# Mutating a minibinder against a Luteolibacter winged helix-turn-helix regulator

The target is a winged helix-turn-helix transcriptional regulator from Luteolibacter.

Target sequence: MSGTKTRLRAGLKEQGKALAGARKPLALGHPVRWALIREVAFHGPLPVKELAQRLGVDRPALSSHLPQLLECGIVAVFPDPGGDARRRCIGLSESATCHQNGHGLEVDFGELVVRFGEKGE

Starting binder: LRRALNAGKAWNELVMSDDGPDLSPKQKAALKRIVDEFIDAVEVTMREIKDAEAMQAEVRRLADKYEAELEAADLPEGYVEGVKDQFELLRQAQ

A model of the two together, with the target as the first chain:
């Protein structure tokens, strides 16, 4: 299923109304953002440096994708679980509910449920 | 609009942390000034302009102004593109 074609239409910026009901799906409509969400869904909150390494992108580029994910409530910023006060991690919003099942990992963001297959799929 | 502003504040905290993007101190200071001034101006706009169309027009004007300052600030190009996307979210917020 190719859902990405609709997010590229320039008219959506001008109308605004189509975006109000599709905020989370549009935020996931980029390969880097999709991969980021998959990583934190499977592994929990991760520092930006580690996410950048895992995804093969540099840190400024990764950081540039975060405003959309933060604004729509898909991710949040967390303290480093290792206790380093100078570090921050990105993880799924606390409002997201995860469920591991025989089909993989399902993440319920409320208005959107995403299913990631098993690692390596 | 408020959610977009809160997201911007969280992002700024991340950028200024040790784990943020690899920017020089001068680049971080310039970015912090631009983002802080923009956020402050949008908050004033939200407080003082109650007409939705007039408020959105002013937010767009502010986004255009600070985007120009961002482009002049000698920041990494990929980073500038990402920050422009942040401003676009505010241009489109209701």
């Amino acid at each position: 299923m190719s859902g990405t074609k609709t997010r590229l239409r320039a008219g959506l910026k001008e109308q605004g109304k189509a975006l109000a009901g599709a905020r989370k799906p549009l935020a996931l409509g980029h390969p880097v953002r999709w991969a980021l969400i998959r990583e934190v869904a499977f592994h929990g909150p991760l520092p930006v440096k580690e996410l950048a390494q895992r995804l093969g992108v540099d840190r400024p580029a990764l950081s540039s994708h975060l405003p959309q994910l933060l604004e729509c409530g898909i991710v949040a910023v967390f303290p480093d679980p290792g206790g380093d006060a100078r570090r921050r991690c990105i993880g799924l919003s606390e409002s997201a509910t995860c469920h591991q099942n025989g089909h993989g990992l399902e993440v319920d963001f409320g208005e959107l449920v995403v299913r990631f297959g098993e690692k390596g799929e | 609009l408020r959610r977009a502003l809160n997201a911007g504040k969280a992002w700024n905290e991340l950028v200024m942390s040790d784990d943020g993007p690899d920017l020089s101190p001068k680049q971080k200071a310039a970015l912090k000034r631009i983002v802080d001034e923009f956020i402050d101006a949008v908050e004033v706009t939200m407080r003082e302009i109650k007409d939705a169309e007039a408020m959105q027009a002013e937010v767009r004007r502010l986004a255009d102004k600070y985007e120009a300052e961002l482009e002049a600030a000698d920041l990494p190009e990929g980073y500038v593109e990402g920050v422009k996307d942040q401003f676009e979210l505010l241009r489109q917020a209701q």

All structures and outcomes here are computational predictions, untested by experiment.

## Trial 1: G82A and Q86F

Both mutations sit in binder helix 4, where Gly82 grazes the target's Ser64 and Gln86 rests on its Pro67. The modelled interaction gets much stronger, and this becomes the running best.

Ala82 lies against target Ser64 and Pro67, while Phe86 only brushes Pro67. Binder Asp18 and Asp22 also gain salt bridges to target Arg59. Alanine may fill a small gap and steady the helix, but neither mutation can be credited alone.

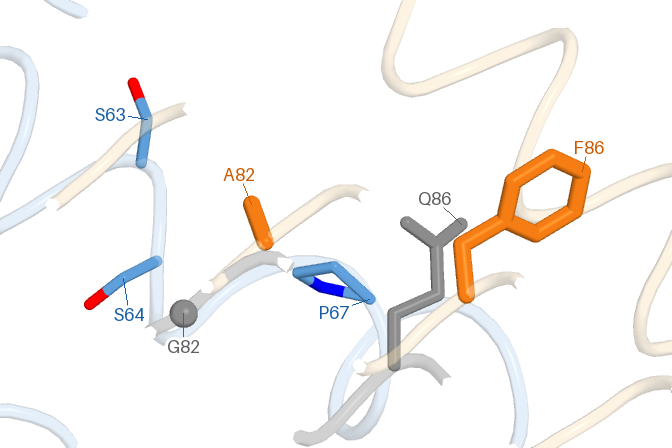
G82A and Q86F beside target Ser63, Ser64 and Pro67, with old side chains gray, new ones orange and target residues blue. Each close-up shows one of several predicted models, with close polar atoms joined by dashes; the discussion ignores those that don't recur across predictions.

## Trial 2: A29K and D36E

Ala29 and Asp36, in binder helix 2, have no lasting contact with the target. The pair is predicted to be tolerated, with no real change, and is not kept. The replacements make no steady contact either, which probably explains the indifference.

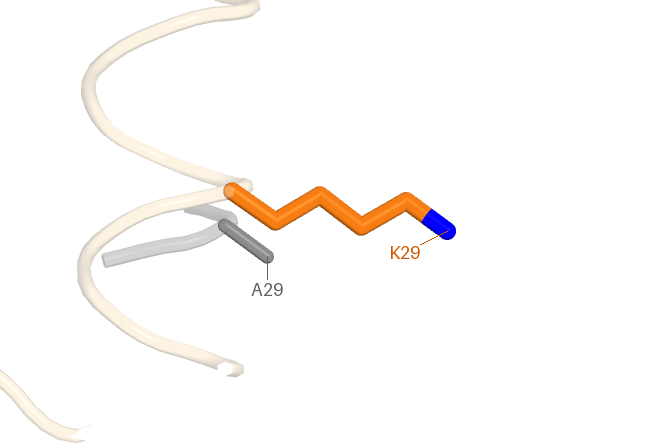
A29K, with no target residue near enough to draw.

## Trial 3: A7R

Ala7 in binder helix 1 nestles against target Leu70 and Glu71. Arginine here is predicted to be severely damaging, and no reliable bound arrangement emerges. Although it could in principle pair with the glutamate, there is probably too little room for so long a side chain.

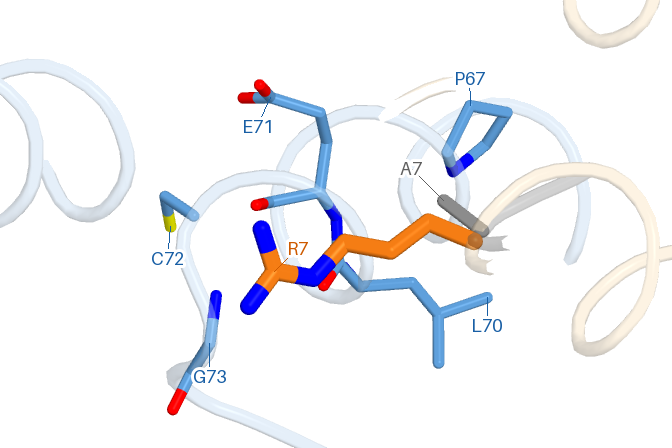
A7R overlaid on the earlier design's pose, near target Pro67, Leu70 and Glu71.

## Trial 4: A10W

One turn along the helix, binder Ala10 touches target Val77. The tryptophan variant is expected to be a weaker binder than the running best. Its ring reaches target Leu70 as well as Val77, but binder Trp11 loses its packing against target Ser63. The extra bulk may unseat this neighbor.

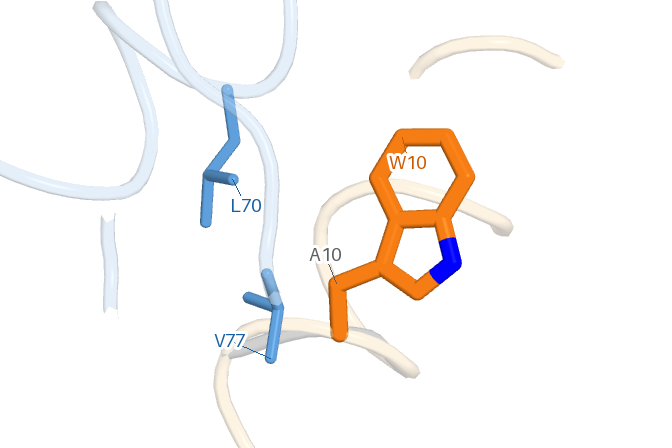
A10W with target Leu70 and Val77.

## Trial 5: Y79L

Tyr79 in binder helix 4 lies across target Pro60 and Ser63. With leucine, the modelled interaction gets far weaker, and the binder's placement becomes uncertain. Aromatic rings stack well on proline, and a shorter, branched side chain likely cannot supply that flat face.

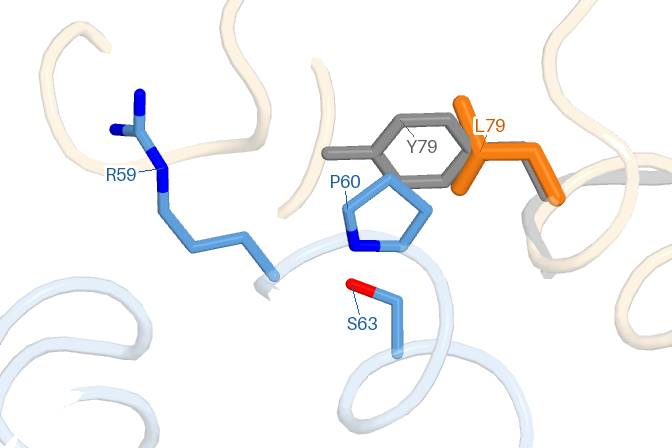
Y79L near target Arg59, Pro60 and Ser63.

## Trial 6: A29K and L89M

Binder Ala29 makes no steady target contact, while Leu89 in helix 4 meets target Pro67 and Glu71. The combination is predicted to be advantageous, and both mutations join the running best.

Met89 keeps those contacts and adds target Gln68, though binder Ala82 eases off target Ser64. Lys29 stays out of contact and made no evident difference in trial 2, so the flexible methionine is the likelier contributor, although it is not tested alone.

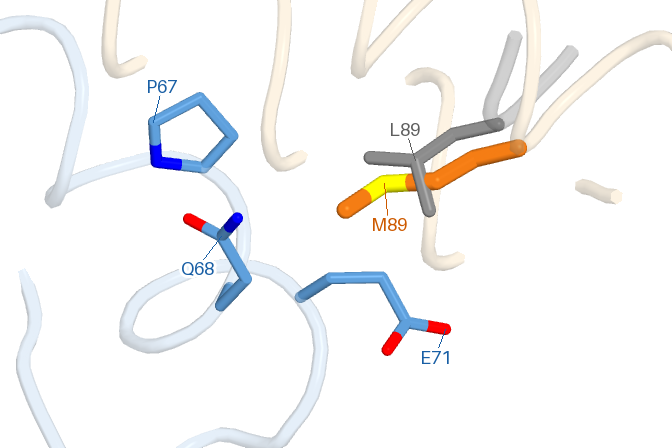
L89M with target Pro67, Gln68 and Glu71.

## Trial 7: V15E

Val15 in binder helix 1 only skims target Ser63. Glutamate makes the modelled interaction weaker.

Glu15 forms a salt bridge with target Arg59 and a hydrogen bond to Ser63. However, binder Asp22 loses that arginine, and binder Trp11 stops packing against that serine. The new bonds appear to come at the expense of existing contacts.

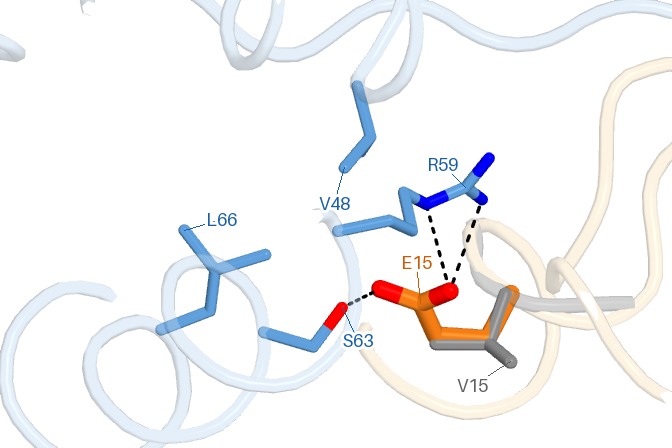
V15E among target Val48, Arg59, Ser63 and Leu66.

## Trial 8: G20N

Gly20, in the loop after binder helix 1, has only a glancing contact with target Arg59. The variant is expected to be a stronger binder and becomes the running best.

Asn20 itself is hardly more engaged, but its neighbors shift. Binder Asp18 now meets target Val48, while Asp19 and Pro21 take over from Asp22 at target Arg59, through a salt bridge and packing respectively. Asparagine may favor a loop shape that fits better around the arginine.

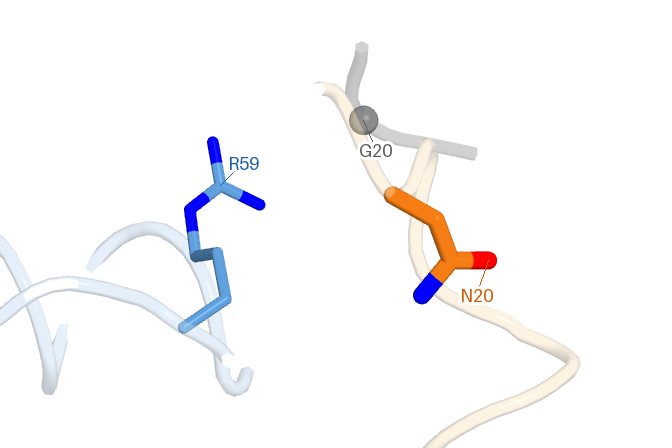
G20N beside target Arg59.

## Trial 9: A7F and P21A

Binder Ala7 contacts target Leu70 and Glu71, and the loop's Pro21 leans on target Arg59. Together the mutations are predicted to be highly damaging, leaving no trustworthy complex. Crowding at position 7 would echo A7R, but losing the proline's contact and rigidity could also matter.

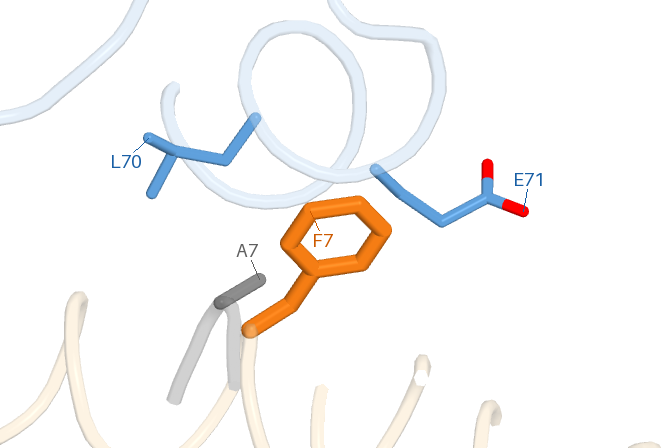
A7F next to target Leu70 and Glu71.

## Trial 10: A4L and A82V

Ala4 in binder helix 1 just reaches target Glu71, and binder Ala82 sits on target Pro67. A much weaker binder is expected, with no dependable docking. Valine's branched side chain may be too wide for position 82, though the leucine's share is unknown.

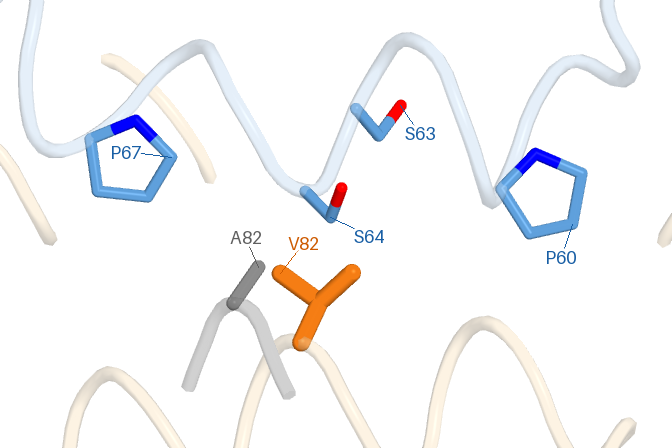
A82V with target Pro60, Ser63, Ser64 and Pro67.

## Trial 11: E13W and A82D

Glu13 in binder helix 1 forms a salt bridge with target Arg88, while binder Ala82 touches target Pro67. The modelled interaction weakens sharply, and the new contacts cannot be read reliably. One mutation removes a charge pair and the other probably presses a charge against a nonpolar ring; either could be responsible.

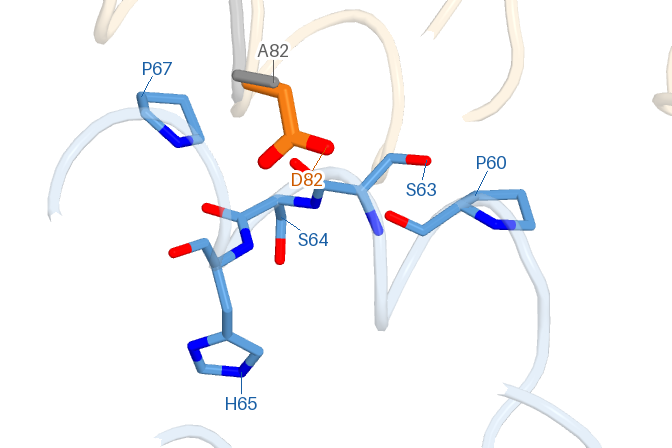
A82D overlaid on the earlier design's pose, near target Ser63, Ser64 and Pro67.

## Trial 12: P21Y and E81K

Binder Pro21 rests against target Arg59, and Glu81 in helix 4 brushes target Ser64. This pair is predicted to be damaging.

Tyr21 still contacts the arginine, and Lys81 settles against the serine. Binder Asp19 trades its salt bridge to target Arg59 for a backbone hydrogen bond, Asp22 regains its own bridge, and Asp18 leaves target Val48. This partly undoes the loop arrangement seen with G20N, which may explain the loss.

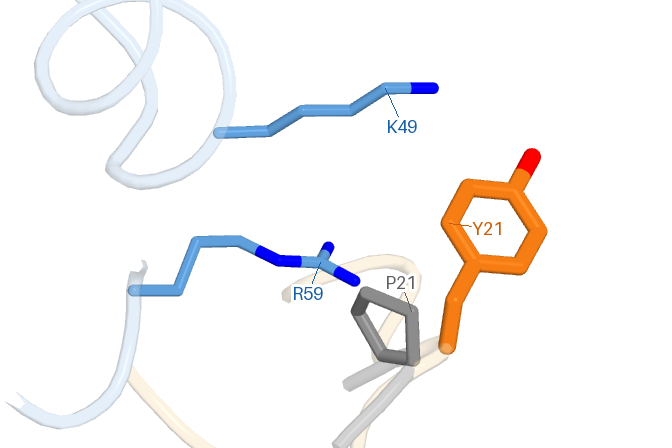
P21Y near target Lys49 and Arg59.

## Trial 13: Y79D and E81Y

In binder helix 4, Tyr79 covers target Pro60 and Ser63, while Glu81 scarcely reaches target Ser64. The result is expected to be a far weaker binder.

Asp79 keeps target Pro60 and pairs with Arg59, and Tyr81 finds no steady partner. Despite some gains around the two serines, binder Ala10, Trp11 and Asp18 lose target Val77, Leu70 and Val48 respectively. Taken with Y79L, this suggests that the ring at position 79 helps seat the whole binder.

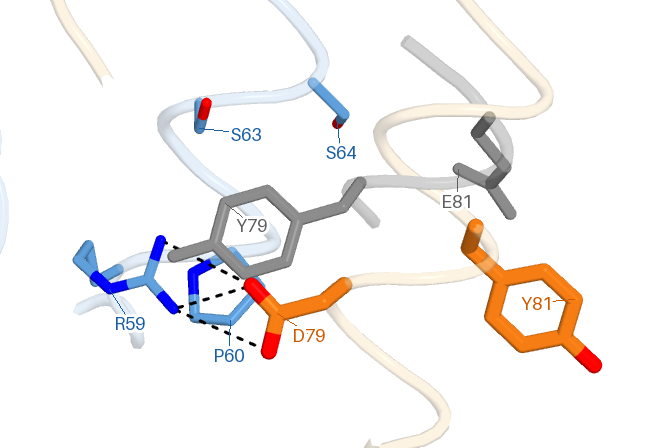
Y79D and E81Y with target Arg59, Pro60, Ser63 and Ser64.

## Trial 14: S17E

Ser17, at the end of binder helix 1, tucks against target Arg87 and Arg88 and hydrogen-bonds to the latter's backbone. Glutamate is predicted to be very damaging.

Despite its complementary charge, Glu17 merely grazes target Arg86 and Arg88, and binder Trp11, Leu14 and Asp18 all lose some packing. A small hydroxyl probably allows a close approach to the backbone that glutamate cannot match.

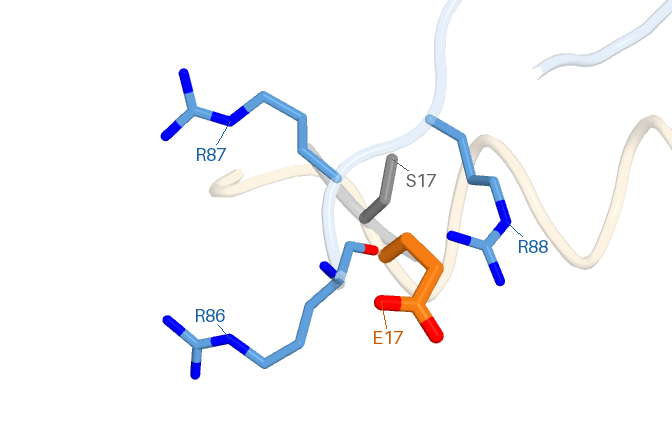
S17E beside target Arg86, Arg87 and Arg88.

## Trial 15: L14N

Leu14 in binder helix 1 is surrounded by target Val48, Val77, Arg88, Cys89 and Ile90. The modelled interaction gets drastically weaker, with no convincing bound position. Asparagine is smaller and polar, so it likely underfills this largely hydrophobic pocket and finds few hydrogen-bond partners there.

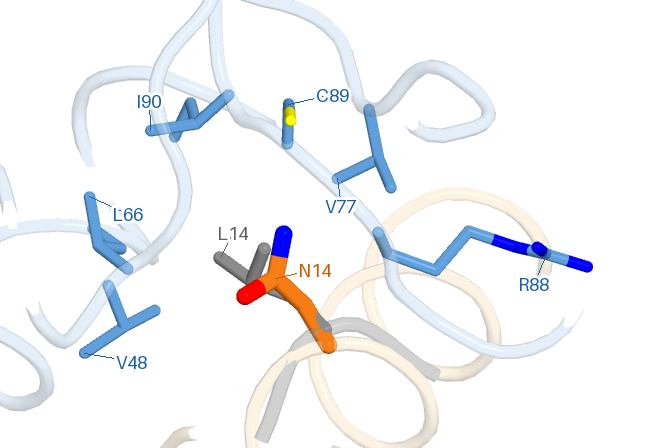
L14N overlaid on the earlier design's pose, among target Val48, Val77, Arg88, Cys89 and Ile90.

## Trial 16: A7M and D18G

Binder Ala7 faces target Leu70 and Glu71, while the loop's Asp18 touches target Val48 and pairs with Arg59. Predicted binding falls steeply, and the complex is poorly defined. Once again a larger residue occupies position 7, but glycine also removes a salt bridge and may loosen the loop, so the causes cannot be separated.

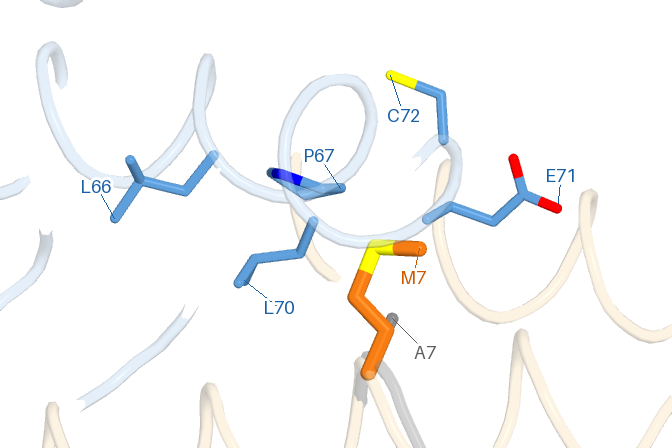
A7M overlaid on the earlier design's pose, near target Pro67, Leu70 and Glu71.

## Trial 17: A4K

Binder Ala4 lightly touches target Glu71. Lysine is predicted to be tolerated without clear benefit, so the running best stands.

Lys4 forms a salt bridge with Glu71, but binder Arg3 stops packing there and binder Asp85 loses its hydrogen bond to target Gln68, so gains and losses may cancel. The room at position 4 also points tentatively to A82V as the trouble in trial 10.

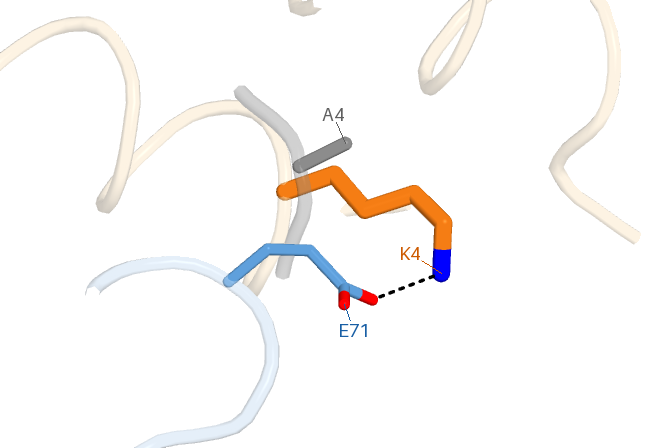
A4K beside target Glu71.

## The final design

The overall best comes from trial 8 and carries G20N, A29K, G82A, Q86F and L89M. It is expected to be a much stronger binder than the start, and its interface is modelled with confidence.

Final sequence: LRRALNAGKAWNELVMSDDNPDLSPKQKKALKRIVDEFIDAVEVTMREIKDAEAMQAEVRRLADKYEAELEAADLPEGYVEAVKDFFEMLRQAQ

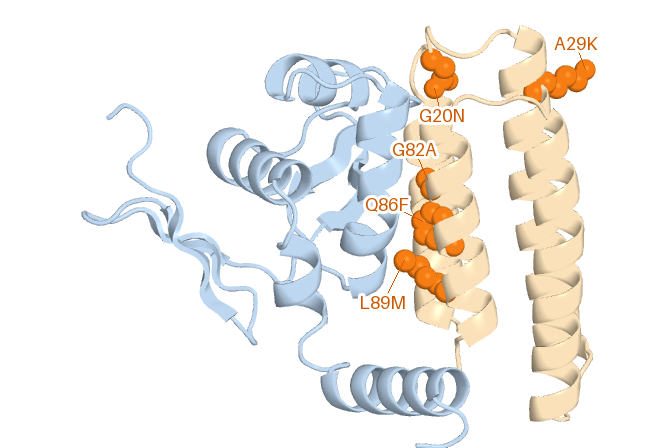
The final complex, with the target pale blue, the binder pale orange and side chains that differ from the start as orange spheres.

## What this target wants from a binder

On binder helix 1, the predictions favor a hydrophobic Leu14 in the pocket formed by target Val48, Val77 and Ile90, with small residues at 7 and 10 and serine at 17. Binder Trp11, never mutated, spans target Ser63, Leu66, Pro67 and Leu70, and binder Glu13 pairs with target Arg88.

On binder helix 4, they favor an aromatic Tyr79 over target Pro60, with Ala82, Phe86 and Met89 giving nonpolar cover to target Pro67. In the binder's loop, they favor Asn20, with acidic Asp18 and Asp19 and the ring of Pro21 gathered around target Arg59.

The predictions argue against bulk at binder positions 7 and 10, a polar residue at 14, loss of the ring at 79 and, less certainly, anything larger than alanine at 82. Nearby target arginines are not reason enough to add an acid: glutamate at binder position 15 or 17 disturbs existing contacts and weakens the modelled interaction.